Helical minibinder designs against a Weeksellaceae DUF3347 protein

A methionine directly following a proline in a loop marked this site on the target, a DUF3347 domain-containing protein from Weeksellaceae. The sequence used may be a single domain of that protein. Every structure and binding effect described here was computed, and none was measured.

Target sequence: MKAKFLFLAVAFGSSMVFAQSKKNVQVSKLYQNYIVLKNALASDSSAKAAVSASEFLKTASGLDSKTVNSASLKQIKDNAQFISASKDIKVQRAKFQNISDQMLSLSKTYKLADKTIYLQYCPMADAAWLSNEAKIINPYYGSSMLNCGKVQQEIK

Starting binder, 68 residues: EKLLKKILKYIKKYGFDEEIQEQFEKNVIEAYKESKNDEEFFEKFLKQEKLFKKAYKKQKLKKKLLKQ

Computed backbone of the complex, before any changes:
């Protein structure tokens, strides 16, 4: 006699999210684009920052809501769009702060790079950023105060 | 080195928050290390002082207005 069973047991495909860093090629690419943008701002170049933000936005637009939740992805894309459309480095740096906060949040879920990432903070800017280097190269002040900051955390 | 010590003592009187004070002293020390002489050092210090005073005023104003 009938045995209709099997499949609903599968409805228990556990949806538990484990708090471990994962590798994702597009998220790692996003981080690579982020570093280029950071360095453009550190060099006082609004033109290079706009171009770098456009590349960052392109990579971000290839991510879906299963990889990065919709609210975070919207924040990342909106801030990158503002940077790419601006010629004013002060505006670009203000929006970059929001991107840095989102990249830090992503680093809690994804392994952004194979090498150590440094969470850095400048009390004058009251803002953080991520870097591939322990050396402080400040994106918010550029040449005005390039060494403003300290390493707050190493992210492996 | 004499001027460096005088400036480091002088800037403690501003009453900056601890983190801002630490960063200011770090920047003054770096300006000293990058300078060929006391005159060049003092010019770099004045630029740093202007930046720090401006940033500190903005942070205090922001905290005051957001606090209500």
């Amino acid at each position: 006699m009938k045995a209709k069973f099997l499949f609903l047991a599968v409805a228990f495909g556990s949806s538990m999210v484990f708090a471990q860093s994962k590798k994702n090629v597009q998220v790692s690419k996003l981080y690579q684009n982020y570093i280029v943008l950071k360095n453009a701002l550190a060099s006082d170049s609004s033109a290079k920052a706009a171009v770098s933000a456009s590349e960052f936005l392109k990579t971000a637009s290839g991510l879906d809501s299963k990889t990065v939740n919709s609210a975070s992805l919207k924040q990342i894309k909106d801030n990158a769009q503002f940077i790419s459309a601006s010629k004013d480095i002060k505006v670009q740096r203000a929006k970059f702060q929001n991107i840095s906060d989102q990249m830090l949040s992503l680093s809690k879920t994804y392994k952004l790079a194979d090498k150590t990432i440094y969470l850095q903070y400048c009390p004058m800017a009251d803002a953080a950023w991520l870097s591939n280097e322990a050396k402080i190269i400040n994106p918010y002040y550029g040449s005005s105060m390039l060494n403003c900051g300290k390493v707050q955390q190493e992210i492996k | 080195e004499k001027l460096l010590k005088k400036i480091l003592k002088y800037i403690k009187k501003y009453g900056f928050d601890e983190e801002i004070q630490e960063q200011f002293e770090k920047n003054v020390i770096e300006a000293y290390k990058e300078s060929k002489n006391d005159e060049e050092f003092f010019e770099k210090f004045l630029k740093q002082e202007k930046l720090f005073k401006k940033a500190y005023k903005k942070q205090k104003l922001k905290k005051k207005l957001l606090k209500q």

The methionine was the target's M124, flanked by P123 and A125. The site also included the loop residues Y141, S144, M145, N147, C148 and G149, and the strand residues Y121, D126 and K150. Each candidate was made by swapping binder residues in the running best and was then compared with it. The starting binder, which served as the first running best, could not be placed on the target with confidence.

The first candidate, E22D, ranked about level with the start. The swap shortened an acidic side chain in the binder's second helix while keeping its charge. Neither version had a reliable pose, so there were no contacts to compare, and E22 stayed.

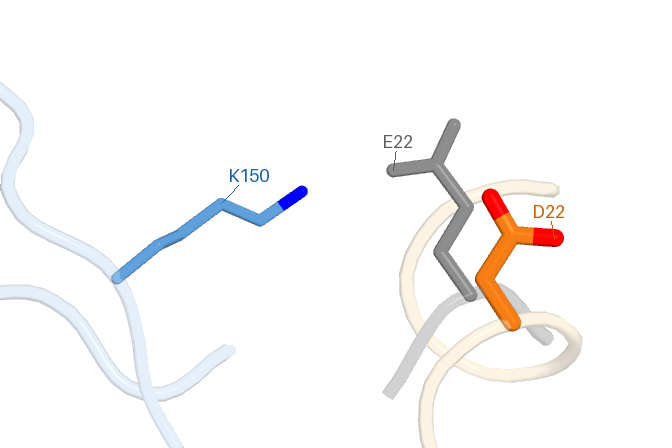
Binder swap E22D near target K150, with the old side chain in gray, the new one in orange and target residues in blue. Throughout, dashed lines are the polar contacts of just the one model drawn; only those that persist from model to model count as bonds in the text.

Q48K+F52Y underperformed the start in silico. Both swaps lay in the third helix, one adding a positive charge and the other a hydroxyl on an aromatic ring. The binder still had no dependable placement, and the decline could not be assigned to either swap. Neither was kept.

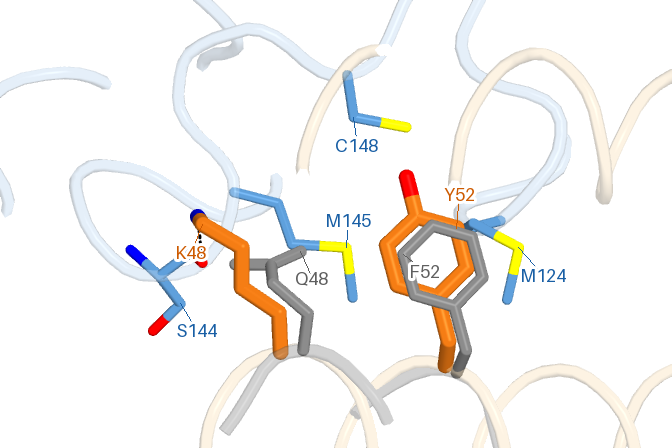
Binder swaps Q48K+F52Y with target M124, S144, M145 and C148.

F52V was predicted to boost binding greatly. A confident pose appeared, with the binder's V52 packed against the target's M124. Valine is hydrophobic like phenylalanine but much smaller, so a reasonable inference was that the ring had kept the third helix from settling against the methionine. That also fitted the lack of a pose with tyrosine there. This candidate became the running best.

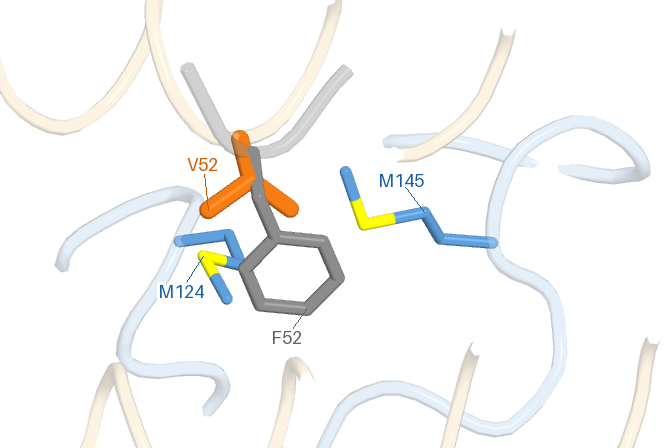
Binder swap F52V with target M124 and M145.

With Q23L, predicted binding was weaker. In the second helix, Q23 had packed against the target's P123, M124 and C148 and formed a hydrogen bond to the backbone of G149. Leucine, which has no polar group to make that bond, retained only the P123 contact. The binder's Q59 also lost its hydrogen bond to the M124 backbone. New contacts from binder I20 to target P123, and from binder N27 to target N147, apparently did not compensate, and the swap was dropped.

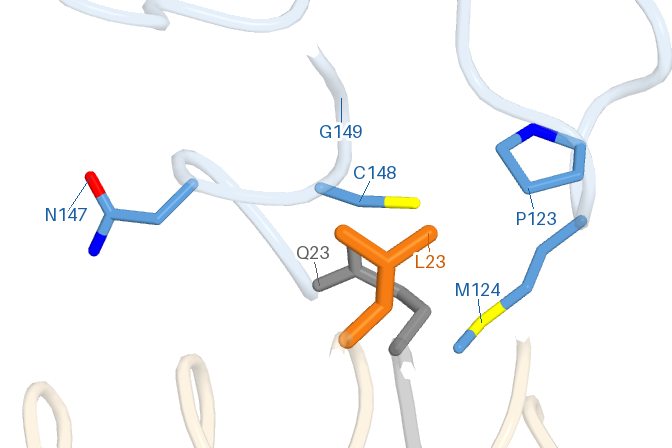
Binder swap Q23L with target P123, M124, N147, C148 and G149.

E30P ranked far lower than the running best. E30 had rested against the target's N147, and with proline in its place the pose became uncertain. Proline lacks the backbone hydrogen that a helix needs for its internal bonding, so distortion of the second helix may have mattered as much as the lost contact. E30 was retained.

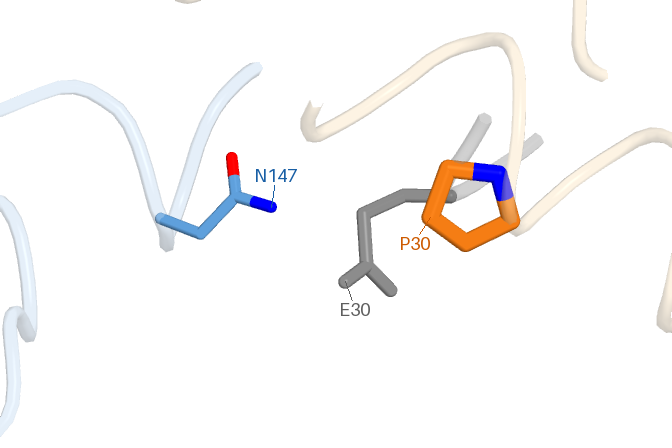
Binder swap E30P, laid onto the earlier design's pose, beside target N147.

Q23E left predicted binding essentially unchanged. Glutamate is nearly the same shape as glutamine, and it kept both the packing on the target's P123, M124 and C148 and the hydrogen bond to the G149 backbone. Elsewhere, binder N27 and V52 gained packing on target M145, and binder L51 on target Y141, while binder Q48 lost its hydrogen bond to the backbone of target S144. The running best kept its glutamine.

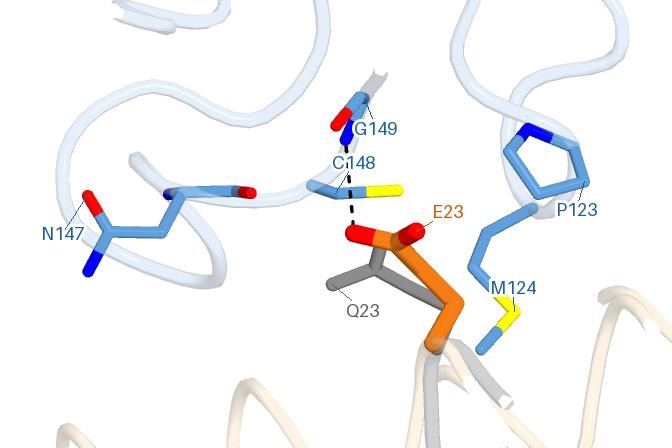
Binder swap Q23E with target P123, M124, N147, C148 and G149.

Q23H was predicted to diminish binding sharply. Histidine lay against the target's P123, C148 and G149, but gave up the M124 contact and the hydrogen bond to G149. The extra packing on target M145 and Y141 seen with glutamate appeared again, without rescuing the candidate. The rigid ring probably could not place a polar atom where a slimmer, flexible side chain could. It was not carried forward.

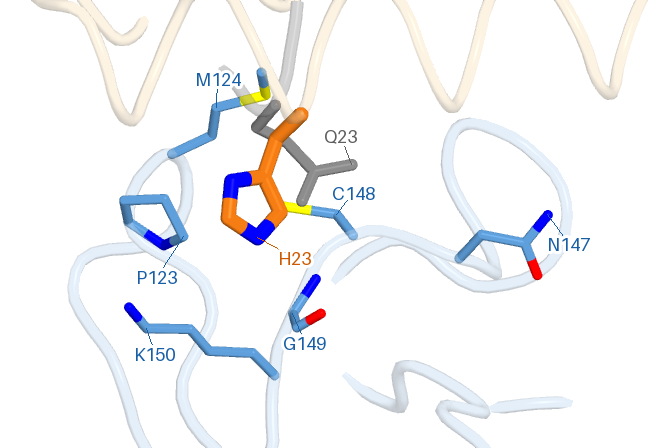
Binder swap Q23H with target P123, M124, C148 and G149.

For A55E, predicted binding was much weaker. A55, about a turn along the third helix from V52, had also packed on the target's M124, and the variant could no longer be docked with confidence. Glutamate likely brought too much bulk and a poorly hydrated charge into a close hydrophobic contact, so alanine stayed.

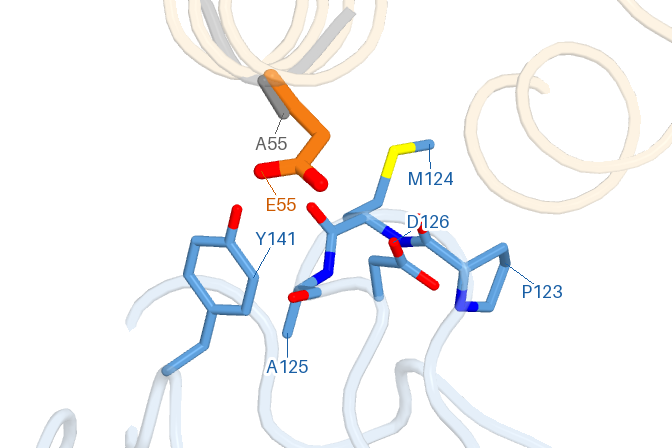
Binder swap A55E, laid onto the earlier design's pose, with target P123, M124, A125, D126 and Y141.

K26L+N27W underperformed by a wide margin in silico. In the second helix, K26 had packed on the target's N147 and formed a hydrogen bond to its backbone, while N27 only grazed target M145 and N147. No reliable pose survived the pair. Losing lysine's polar tip or crowding the target loop with tryptophan could each have been responsible, and both swaps were discarded.

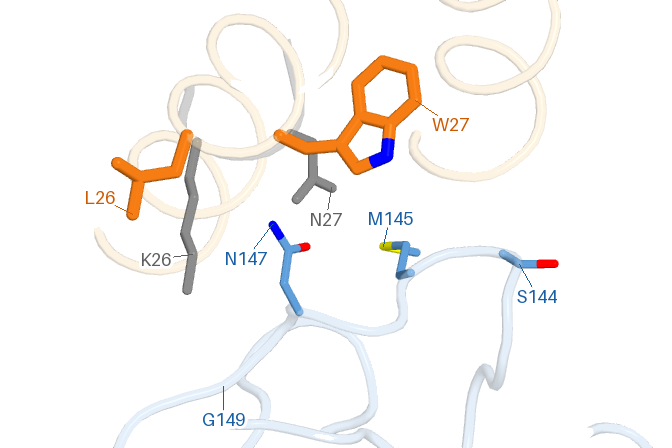
Binder swaps K26L+N27W with target S144, M145, N147 and G149.

Q23R ranked far lower as well. The contacts that glutamine had made with the target's P123, M124, C148 and G149 gave way to an uncertain placement. Arginine has plenty of hydrogen bond donors, but it is longer and positively charged, and it presumably did not fit between these target loops. Q23 remained.

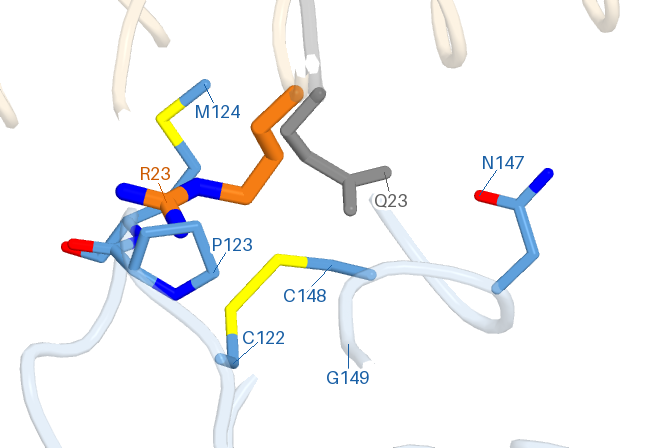
Binder swap Q23R, laid onto the earlier design's pose, with target P123, M124, C148 and G149.

The combination Q23R+K26Q was predicted to diminish binding severely. It replaced the binder residues that had formed hydrogen bonds to the target backbone at G149 and N147, and it too lacked a trustworthy pose. Removing the nearby lysine's positive charge did not make arginine acceptable. Because Q23R alone had already lost the pose, little could be learned about K26Q, and neither swap was adopted.

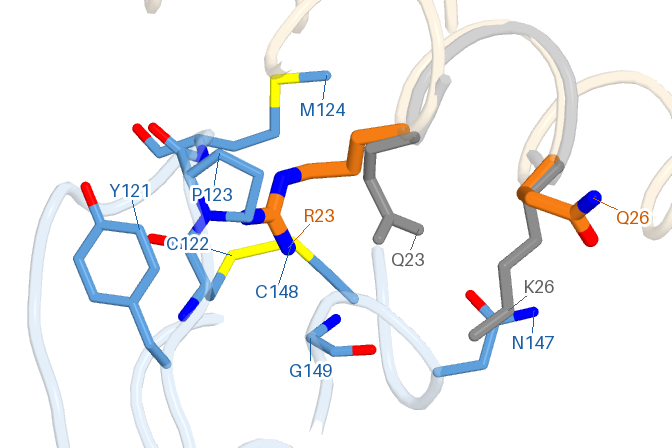
Binder swaps Q23R+K26Q, laid onto the earlier design's pose, with target P123, M124, N147, C148 and G149.

D17P+I20M outperformed the running best in silico. Position 17, in the loop before the second helix, made no lasting target contact as either aspartate or proline. Position 20, within that helix, packed on the target's M124 as both isoleucine and methionine. Proline may have stiffened the loop, or the flexible methionine may have fitted more closely, but the contacts did not show which. Both swaps joined F52V in the new running best.

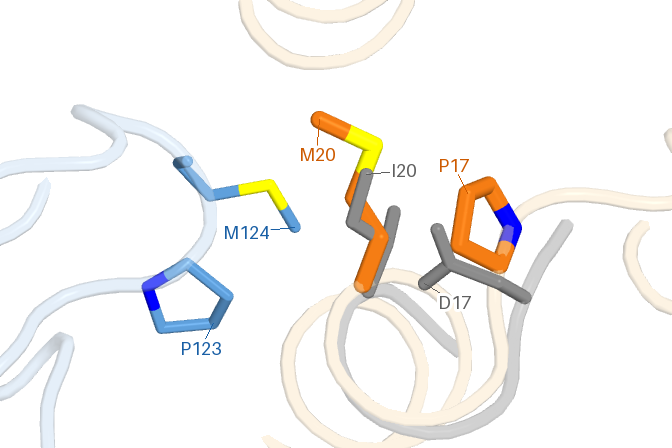
Binder swaps D17P+I20M with target P123 and M124.

A55I gave weaker predicted binding. Isoleucine kept alanine's contact with the target's M124 and also reached target Y141. The second helix's contacts changed too: binder Q23 lost its packing on target P123 and gained a hydrogen bond to target N147, and binder N27 packed on target M145. Taken with A55E, this suggested that position 55 had little room even for an uncharged side chain. The swap was set aside.

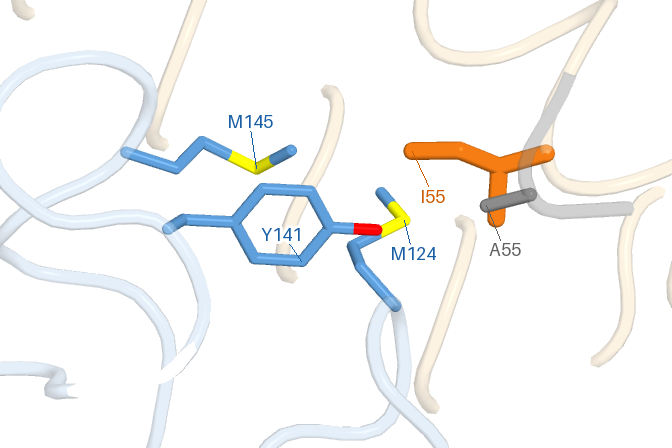
Binder swap A55I with target M124, Y141 and M145.

Q23E, now made in the binder carrying P17 and M20, ranked lower. Glutamate kept all of glutamine's contacts and added packing on the target's G149, while the hydrogen bond from binder Q48 to the backbone of target S144 disappeared. That bond had also been lost when Q23E made no difference, so the contacts did not explain the drop. Glutamine stayed.

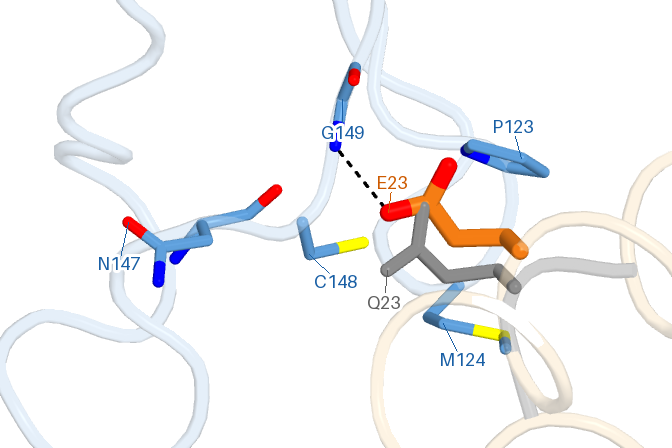
Binder swap Q23E with target P123, M124, N147, C148 and G149.

Together, Q23E+A55I underperformed in silico. E23 preserved glutamine's packing and its hydrogen bond to the target's G149, I55 touched target M124 and Y141, and binder N27 gained packing on target M145. Each swap had ranked lower alone in this binder, and pairing them brought no recovery despite the added contacts. Neither was taken forward.

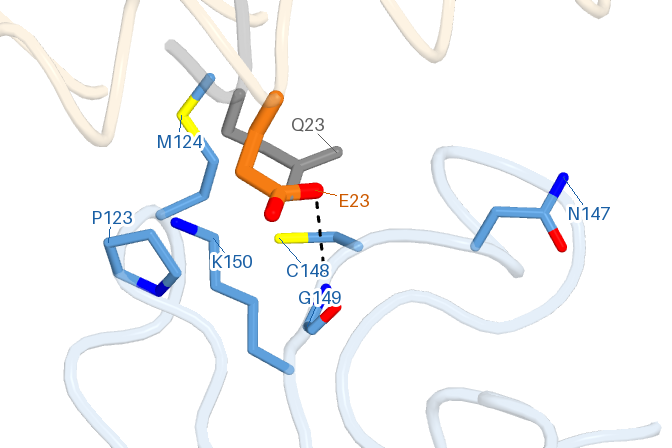
Binder swap Q23E, from the Q23E+A55I candidate, with target P123, M124, N147, C148, G149 and K150.

N27A made no appreciable difference to predicted binding. Asparagine had only brushed the target's M145 and N147, whereas alanine packed on M145. Binder Q23 gained packing on target G149, binder L51 reached target Y141, and the backbone of binder K26 formed a hydrogen bond to target N147. The amide at position 27 thus seemed dispensable, but with no gain from removing it, N27 stayed.

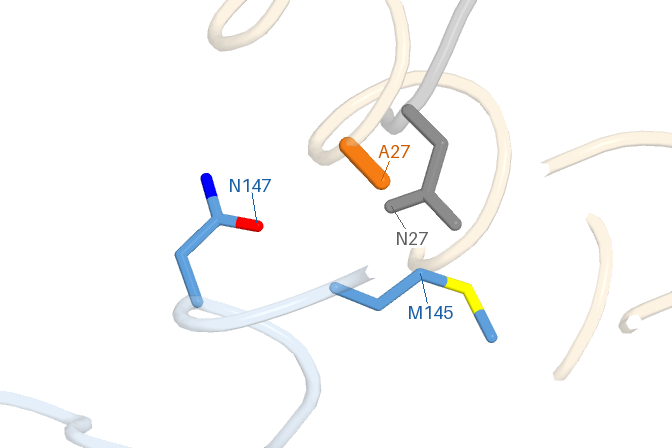
Binder swap N27A with target M145 and N147.

With K2S, predicted binding was stronger. Position 2 lay in the loop at the binder's N-terminus, and neither lysine nor serine held a persistent contact with the target, so the interface offered no explanation. Serine can cap the start of a helix, and the swap removed a positive charge from a lysine-rich stretch, so an effect on the binder's own fold was possible. K2S entered the running best.

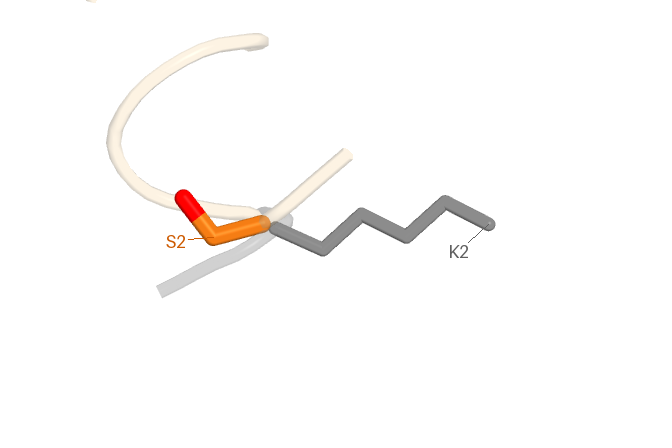
Binder swap K2S, with no target residue close enough to be drawn.

Made in the binder carrying S2, Q23E was predicted to diminish binding greatly. Glutamate again held glutamine's contacts and added packing on the target's G149. Binder F24 gained packing on target M124 and binder V52 on target M145, while binder Q48 again lost its bond to the target's S144 backbone. These changes did not account for the size of the decline. Partly burying a charge might carry a cost, though the earlier tie showed that any such cost depended on the rest of the binder. Q23 was kept.

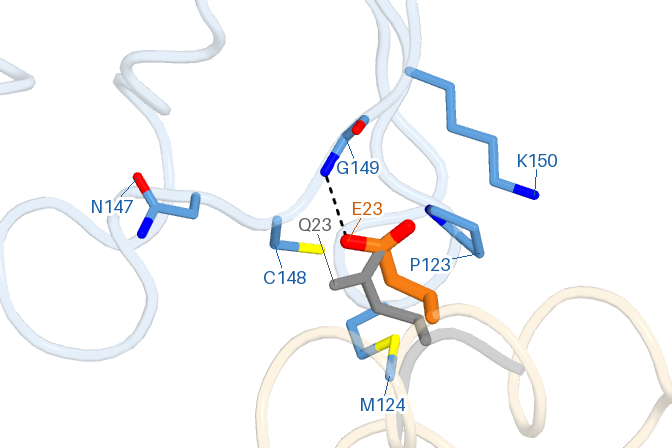
Binder swap Q23E with target P123, M124, N147, C148, G149 and K150.

The best design overall carried K2S+D17P+I20M+F52V. It ranked far higher than the start and had a confidently predicted interface.

Final binder: ESLLKKILKYIKKYGFPEEMQEQFEKNVIEAYKESKNDEEFFEKFLKQEKLVKKAYKKQKLKKKLLKQ

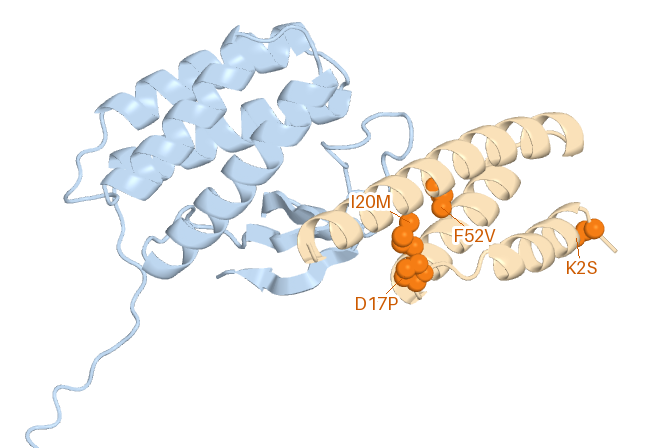
The whole final complex, with the target in pale blue, the binder in pale orange and side chains that differ from the start as orange spheres.

For this target, the predictions favored a close hydrophobic fit around M124, supplied by the binder's M20, V52 and A55, with M20 also covering target P123. Compact side chains suited the third helix: valine at position 52 and alanine at 55. Binder position 23 favored glutamine, which packed on target P123, M124 and C148 while forming a hydrogen bond to the G149 backbone. Leucine, histidine and arginine all ranked lower there, and glutamate at best tied.

Around that core, the binder's Q59 formed hydrogen bonds to the backbone of target P123 and M124, Q48 to the backbone of target S144, and E30 to target N147. Binder E19 packed on target P123 and made a salt bridge with target K150, and binder L51 lay against target S144 and M145. The side chains at 19, 51 and 59 were never varied, so their importance rested on the modelled contacts alone. Away from the interface, the predictions favored serine at position 2, and proline at 17 as part of the pair with M20.

The predictions argued against aromatic rings at binder position 52, bulk or charge at 55, proline within the helix at 30, and the large hydrophobic pair at 26 and 27. Extra contacts with the target's M145 or Y141 never came with a higher rank. What the predictions favored was a snug fit at the target's M124, with polar side chains positioned to meet the backbone of the surrounding loops.